Biochemist: The target is the archaeal addiction module toxin RelE: MSWSVELTERAFRDLGSLDPVVGRRVVAKLEEAAGNPSRFFARLVGSDEFRMRVGDYRVLAILAHEMKVIVVARIEHRSRVYARR

The starting antibody Fv, numbered sequentially along each chain, is: VH: QVHLVQSGSELKKPGASVKVSCKASGYTFTDKSIKWVRQAPGQGLEWMGWINTDTGEPAYAQGFTGRFVFSLDTSVDTAFLEISSLKTEDTGIYYCATGPSSGLSPEDQPVSYFYVWGRGTLVTVSS VL: QSVLTQPPSASGTPGQSVNISCSGSSSNIGALPVYWYQQLPGTAPKLLIYRNNQRPSGVPDRFSGSKSDTSASLAISGLRSEDEADYYCATLDLRLNALLFGGGTKLTVL

Structure prediction before any mutation:
């Protein structure tokens, strides 16, 4: 069964703040991932979160297997990791 | 028990302003964003946006980034919608709503979930 | 003209079943969860179905949701006169970056 993508408030804001070209790439990849999330998302070491790469950005999500929902928590540029948020 | 109590009906003329209130009870106010929905007479539901009750940061749907202002008074667990320079097309019922508590901060909660609704405030704009 | 297309009306007789459709696209129903709201005459909407097919506490199991491809359906079995209401589908659209409500379906119980 296909999964569904759900956005948190943070992820919604992050998506809306992306350059339009990047935003469309993120959306396209999320639409593909809904069909088979394990091909796109890999679990982060030491975390319950999963990551999907889209160019210089990463999509962070929780995979809720019982409901088959990808809960997108945030969308971050890779270089912003140095800011130690 | 989560409840949202909205202020009463408003009759206004074009060009005036209105401020609709939405008082929350039965939960910790800063745990859930307040979402706003408009319903014009005989029409369907239209999402307007939300306000994060923990940070006070609003987010507006496209088309609601001008005359519409969301605000809070956390001392009385109340959210407000203010509409300035009222137009006749602003006539409608304005609902507030919130989602279920997840024990997380509001920004970690799903954006599209409208679980508890206020009963609505009718705003009539007529000359 | 709503992005999510619902029939403007539907009808059934007590005890029968009815389906209310909601048609969308790959950027909304195809990829994101569908929610259904019931609006009884003169009242606020009430959440009926969340995350495609889940019922909140207090919603009877004669209400069920499903989706396939880019369409969703609300099924109501054992129709009762109290089910006479407007029904709205809702979902987020990723490309519009907007939450959408369908145009609504007025259900009449004859």
């Amino acid at each position: 069964m296909s999964w569904s993508v759900e956005l948190t408030e943070r992820a919604f804001r992050d998506l809306g703040s992306l350059d339009p070209v990047v935003g469309r790439r993120v959306v396209a990849k999320l639409e593909e991932a809904a069909g088979n999330p394990s091909r796109f998302f890999a679990r982060l070491v030491g975390s319950d979160e999963f990551r999907m790469r889209v160019g210089d950005y990463r999509v962070l999500a929780i995979l809720a297997h019982e409901m088959k929902v990808i809960v997108v928590a945030r969308i971050e540029h890779r270089s912003r990791v140095y800011a130690r948020r | 028990q989560v409840h949202l109590v909205q202020s009463g009906s408003e009759l206004k003329k074009p060009g005036a302003s209105v401020k609709v209130s939405c008082k929350a009870s039965g939960y910790t106010f800063t745990d859930k964003s307040i979402k706003w929905v408009r319903q014009a007479p005989g029409q369907g539901l239209e999402w307007m946006g939300w306000i994060n009750t923990d940070t006070g940061e609003p987010a507006y749907a496209q088309g609601f980034t001008g005359r519409f202002v969301f605000s809070l008074d956390t001392s009385v667990d109340t959210a407000f919608l203010e509409i300035s320079s009222l137009k006749t097309e602003d006539t409608g019922i304005y609902y507030c709503a919130t989602g279920p508590s997840s024990g997380l901060s509001p920004e970690d909660q799903p954006v599209s979930y409208f679980y508890v609704w206020g009963r609505g405030t009718l705003v009539t704009v007529s000359s | 003209q709503s992005v999510l297309t619902q029939p403007p009306s539907a009808s059934g007789t007590p005890g029968q079943s009815v389906n209310i459709s909601c048609s969308g696209s790959s950027s909304n129903i195809g990829a994101l969860p569908v929610y259904w709201y019931q609006q009884l005459p003169g009242t606020a909407p009430k959440l009926l179905i969340y995350r495609n097919n889940q019922r909140p506490s207090g919603v009877p199991d004669r209400f069920s949701g499903s989706k396939s491809d880019t369409s969703a359906s609300l099924a109501i079995s054992g129709l009762r006169s109290e089910d006479e209401a407007d029904y709205y589908c809702a979902t987020l659209d990723l490309r519009l970056n907007a939450l959408l409500f369908g145009g609504g379906t007025k259900l009449t119980v004859l």

Where do they meet?

Structural biologist: VL CDR1 and VH CDR3 form backbone hydrogen bonds with the target's S4–L7 strand. VH also meets the target helix bearing E9, F12 and R13, while VL reaches target V27, E31 and M67. All structures and outcomes here are model predictions, plausible but unverified by experiment.

Biochemist: What happens with VL P33I and N52D?

Structural biologist: This design is superior by the score and becomes the running best. In CDR1, isoleucine keeps proline's contacts with target S4 and E6, reaches V69, and hydrogen-bonds to the V5 backbone, plausibly through the amide hydrogen that proline lacks. VL D52 bonds to target S4 as asparagine does. Neither substitution is isolated.

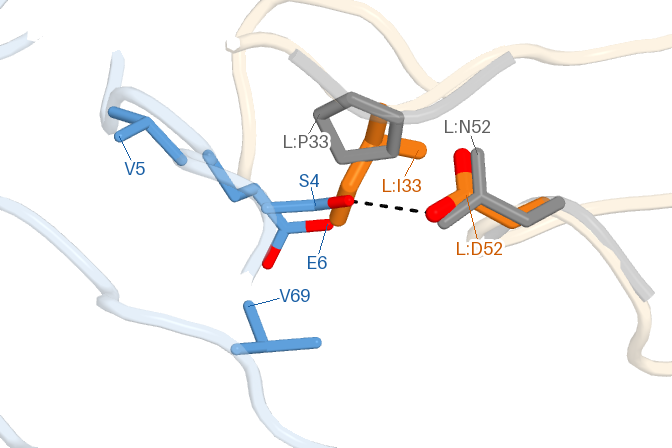
VL P33I and N52D beside target S4, V5, E6 and V69, with old side chains gray, new ones orange and target residues blue. Each close-up shows one of several predicted models, with close polar atoms joined by dashes; only those that persist from model to model count as bonds in the text.

Biochemist: And VH E107N with Q109L?

Structural biologist: The pair is predicted to be damaging. In CDR3, L109 preserves the backbone bond to target E9. N107 trades its own for one to target T8 and loses glutamate's salt bridge with R13, which may explain the cost.

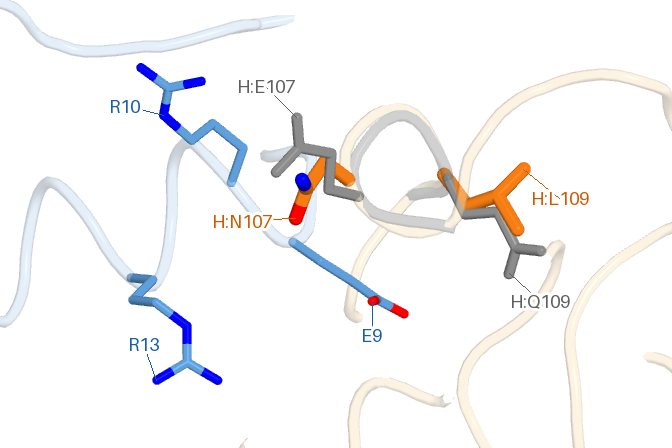
VH E107N and Q109L with target E9, R10 and R13.

Biochemist: What about VH F114L?

Structural biologist: It is predicted to be advantageous and joins the running best. Neither side chain at this CDR3 position consistently touches the target, and VH E107 stops resting against target R10, so the contacts don't explain the gain.

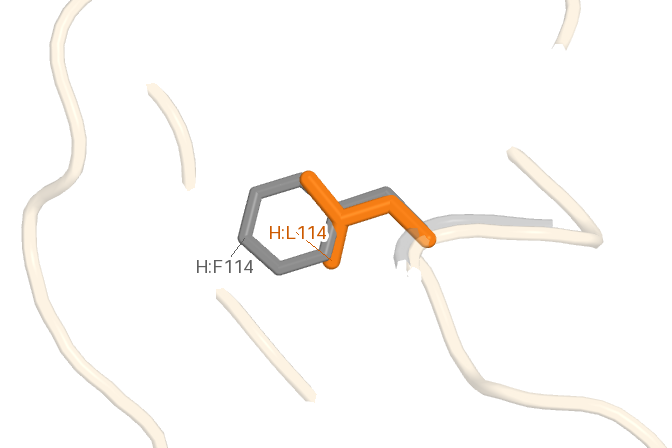
VH F114L, with no target residue near enough to draw.

Biochemist: How does VH P110G fare?

Structural biologist: It is far inferior by the score. Proline rests against target E6, whereas glycine only grazes that stretch. VH E107 loses its backbone bonds to target E9 and R10, and VH V111 its packing against target L7. Proline's rigidity probably holds CDR3 in shape.

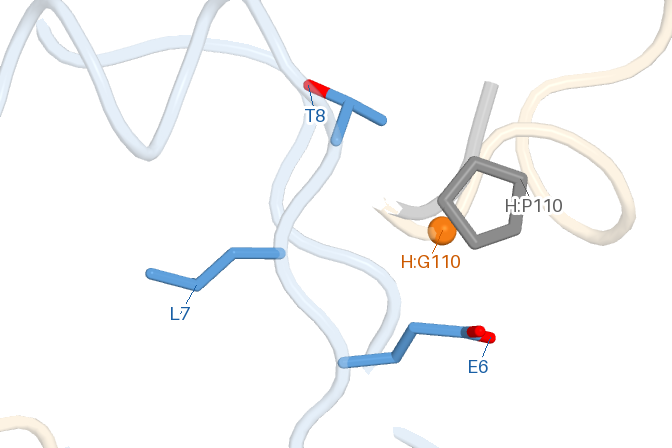
VH P110G beside target E6, L7 and T8.

Biochemist: And VH P106R, in the same loop?

Structural biologist: The prediction is that it is damaging. Both residues merely brush target E9, but E9 loses hydrogen bonds to VH W50 and E107 while gaining a salt bridge with VH K35. The cost seems indirect.

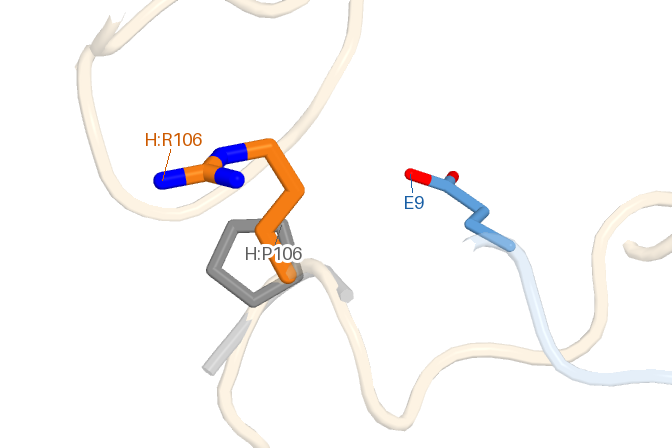
VH P106R near target E9.

Biochemist: What of VL L32F with I33P?

Structural biologist: Together they are predicted to be severely damaging. Position 32 switches from target V5 to L7, and proline gives up target V69 and the backbone bond to V5. VL A31 also loses its bond to target V5, suggesting that CDR1 no longer pairs with the strand.

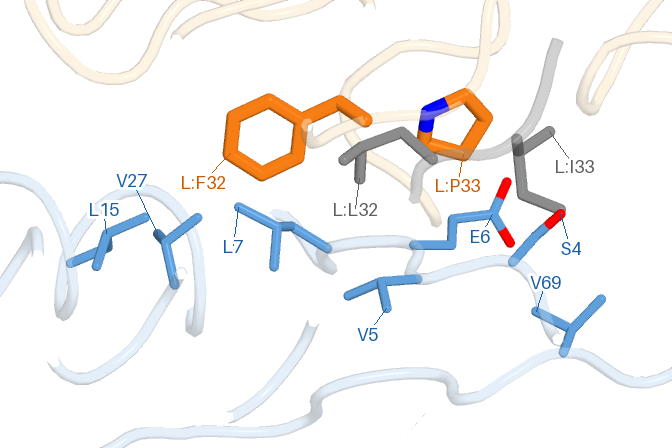
VL L32F and I33P with target S4–L7, L15, V27 and V69.

Biochemist: Suppose we combine VH S33K and VL Q54V?

Structural biologist: By the score, that is much inferior. In VH CDR1, lysine replaces serine's hydrogen bond to target E9 with a salt bridge, while in VL CDR2, valine loses glutamine's contact with target M67. Lysine's bulk or the lost contact could outweigh the new charge pair.

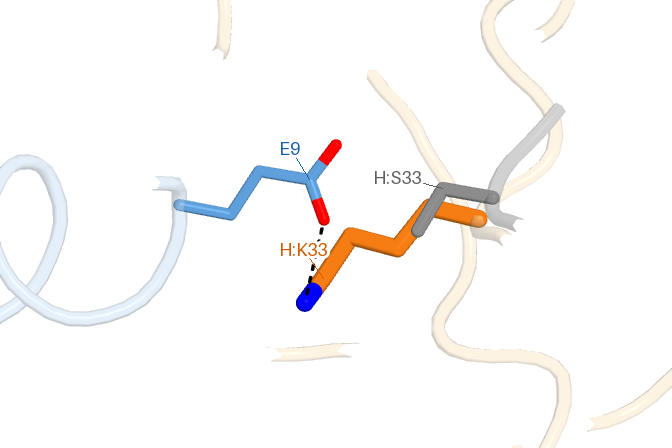
VH S33K beside target E9.

Biochemist: What does VL R51Y do?

Structural biologist: It is predicted to be tolerated, leaving the running best unchanged. Tyrosine in CDR2 stays against target M67 but loses V69 and the E6 salt bridge. That bridge looks dispensable, though new contacts from VH K35 and E107 may compensate.

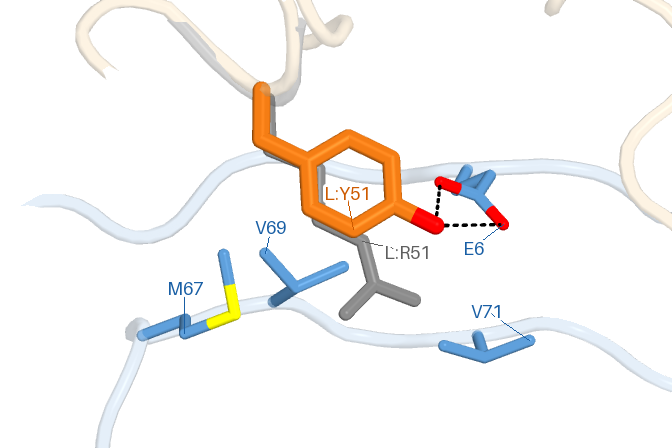
VL R51Y with target E6, M67, V69 and V71.

Biochemist: And VH V111Y with VL I33D?

Structural biologist: This design is far inferior by the score. Tyrosine keeps valine's backbone bond to target L7 but no longer nestles against that residue. Aspartate hydrogen-bonds to target S4, sacrifices isoleucine's packing and backbone bond, and puts negative charge near target E6. Either substitution could be responsible.

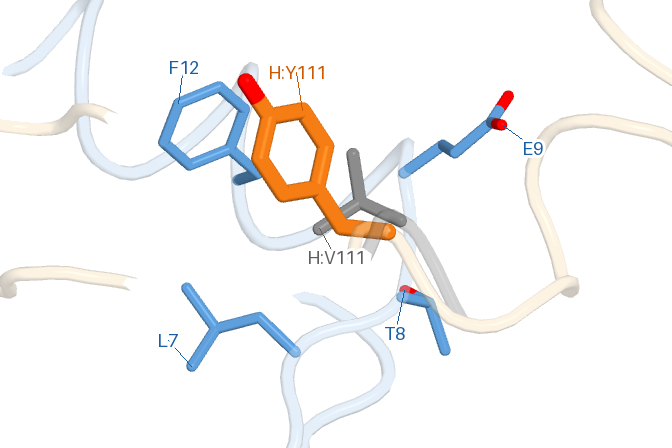
VH V111Y with target L7, T8, E9 and F12.

Biochemist: How about VL S27L and R95K?

Structural biologist: They are predicted to be strongly damaging. Leucine in CDR1 makes fuller contact with target E31 than serine does, but lysine in CDR3 loses arginine's E31 salt bridge and its contact with target V27. Positive charge alone may not replace arginine's reach and flat guanidinium group.

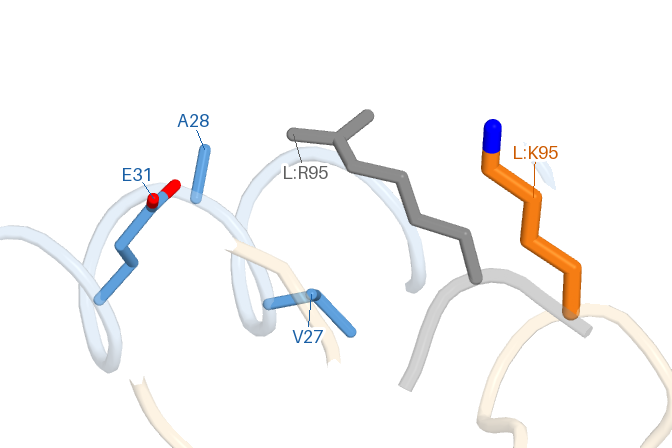
VL R95K beside target V27, A28 and E31.

Biochemist: What comes of VL A31M with D52S?

Structural biologist: The design is about level by the score and isn't carried forward. Methionine retains the backbone bond to target V5 and extends to V27 and L30, while serine drops the hydrogen bond to target S4. Gains and losses may cancel.

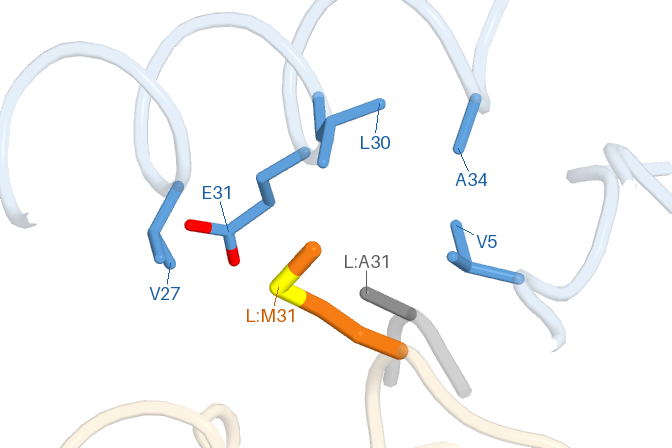
VL A31M among target V5, V27, L30, E31 and A34.

Biochemist: And VH E57K with VL I33P?

Structural biologist: That combination is predicted to be highly damaging. In VH CDR2, a salt bridge with target R13 gives way to neighbouring positive charges. Proline again loses target V69 and the V5 backbone bond. Repulsion and disrupted pairing are both plausible causes.

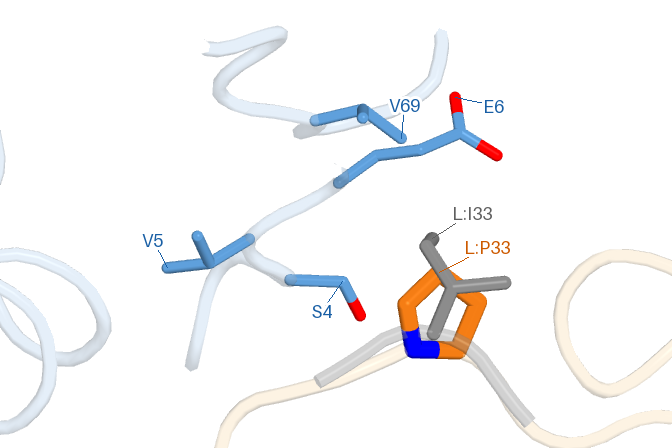
VL I33P with target S4, V5, E6 and V69.

Biochemist: What about VL L32I with D52N?

Structural biologist: Superior by the score, this becomes the running best. Position 32 still lies against target V5, and the restored asparagine still bonds to S4. Elsewhere, VH K35, VH E107 and VL L94 gain contacts with target E9, R10 and L30 respectively, while VL Y35 loses its bond to target E6. The benefit may come from a subtle resettling of the interface.

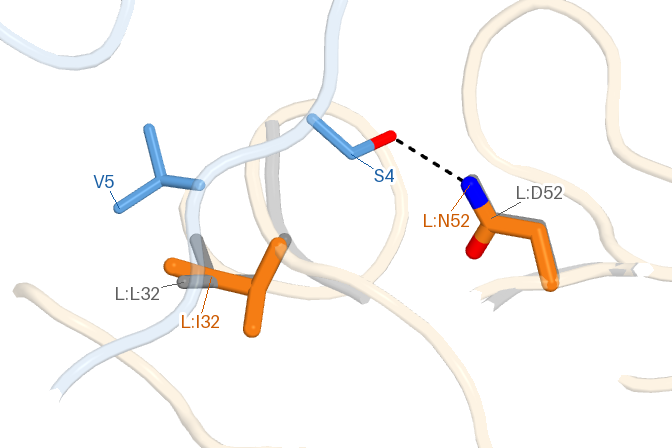
VL L32I and D52N beside target S4 and V5.

Biochemist: How does VH E107D compare?

Structural biologist: It is predicted to be tolerated, and glutamate stays. Aspartate preserves the backbone bonds to target E9 and R10, moves the salt bridge from R10 to R13, and sits near E9's like charge. The shorter acid seems to do much the same job.

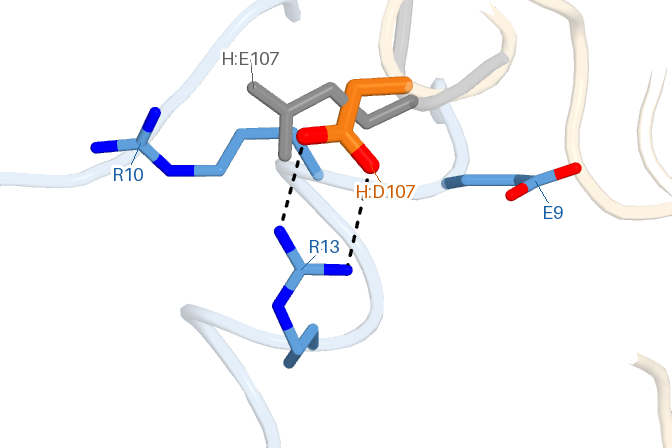
VH E107D with target E9, R10 and R13.

Biochemist: And VL I33Y?

Structural biologist: Tyrosine is far inferior by the score. It keeps the backbone bond to target V5 and contacts with S4, E6 and V69, but loses the packing against V5. VL R51 and Q54 also let go of target V69 and M67 respectively. The ring may crowd its neighbours, so the backbone bond alone seems insufficient.

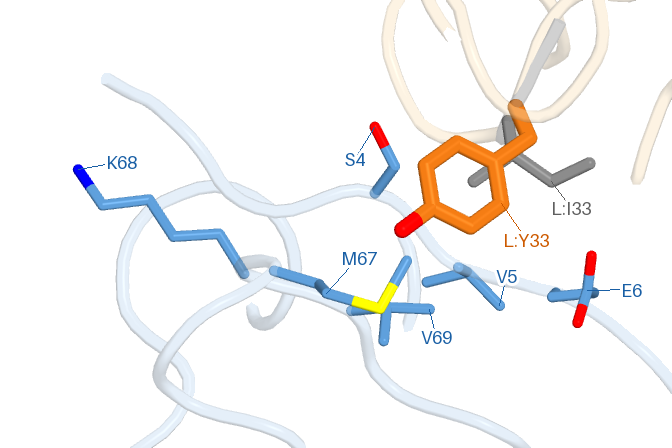
VL I33Y with target S4–E6 and M67–V69.

Biochemist: What happens with VH S33G and VL I32S?

Structural biologist: They are predicted to be tolerated, without displacing the running best. Glycine uses its backbone to keep a hydrogen bond to target E9. VL S32 only skims target V5, but VL L94 now touches that valine, perhaps covering for isoleucine.

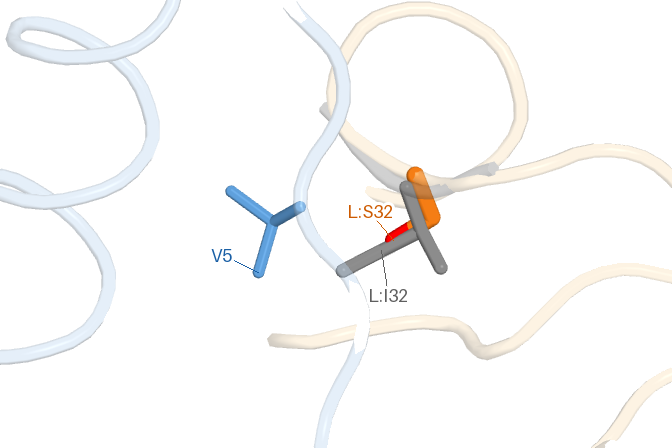
VL I32S beside target V5.

Biochemist: And VH P58N with P110K?

Structural biologist: The pair is predicted to be very damaging. Neither residue at 58, in CDR2, holds a target contact, and K110 loses proline's contact with target E6. The antibody shifts, and target E9 loses hydrogen bonds to VH W50 and E107. This fits a structural role for VH P110, though position 58 may contribute.

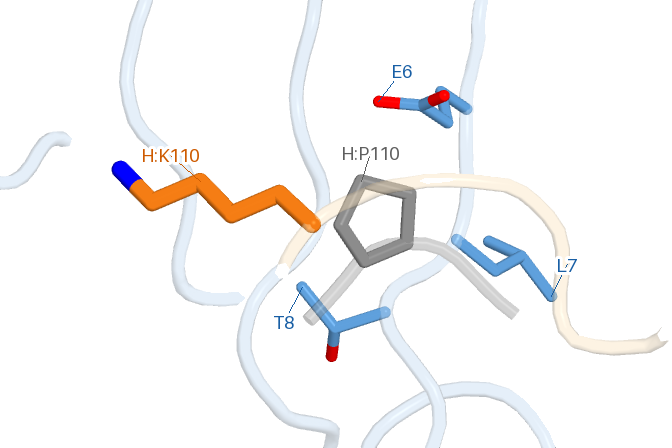
VH P110K near target E6, L7 and T8.

Biochemist: What about VH P58L with VL S27D?

Structural biologist: It is inferior by the score. Leucine, like proline, makes no lasting target contact. Aspartate places negative charge by target E31, which serine scarcely touches. Repulsion is a reasonable guess, but losing the proline could also matter.

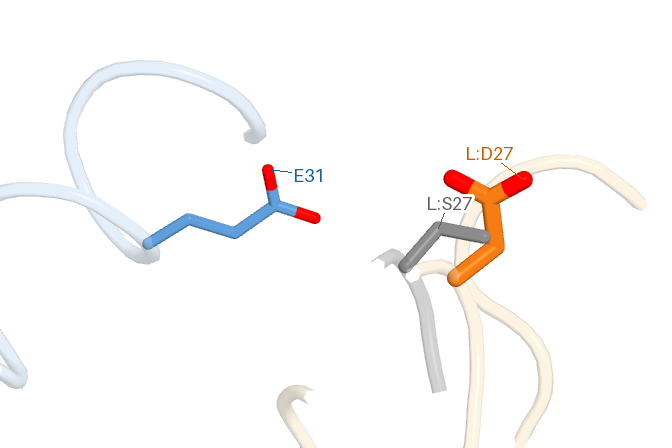
VL S27D near target E31.

Biochemist: Which design is best overall?

Structural biologist: The one carrying VH F114L with VL L32I and P33I. It is far superior to the start by the score, with a confidently predicted interface: VH: QVHLVQSGSELKKPGASVKVSCKASGYTFTDKSIKWVRQAPGQGLEWMGWINTDTGEPAYAQGFTGRFVFSLDTSVDTAFLEISSLKTEDTGIYYCATGPSSGLSPEDQPVSYLYVWGRGTLVTVSS VL: QSVLTQPPSASGTPGQSVNISCSGSSSNIGAIIVYWYQQLPGTAPKLLIYRNNQRPSGVPDRFSGSKSDTSASLAISGLRSEDEADYYCATLDLRLNALLFGGGTKLTVL

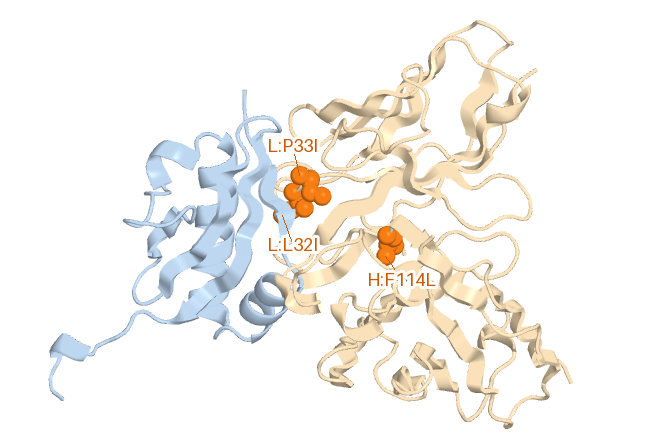
The whole final complex, with the target pale blue, the binder pale orange and side chains that differ from the start as orange spheres.

Biochemist: So what does this target want from a binder?

Structural biologist: The predictions favor backbone pairing along target V5 to R10, supplied by VL A31 and I33 and VH E107, Q109 and V111. They prefer branched, hydrophobic isoleucine at VL 33, rigid proline at VH 110 and, away from the contacts, leucine at VH 114. Hydrophobic VH W50 and VL L92 cover target F12, though neither is varied.

Less certainly, since the evidence comes largely from paired substitutions, they favor acids at VH 57 and 107 facing the target's arginines, arginine at VL 95 facing target E31, a small residue at VH 33 and compact valine at VH 111. VL 31, 32, 51 and 52 allow some variety. The predictions disfavor proline or a bulky aromatic at VL 33, replacing the VH CDR3 prolines, and like charges beside target E6, R13 or E31.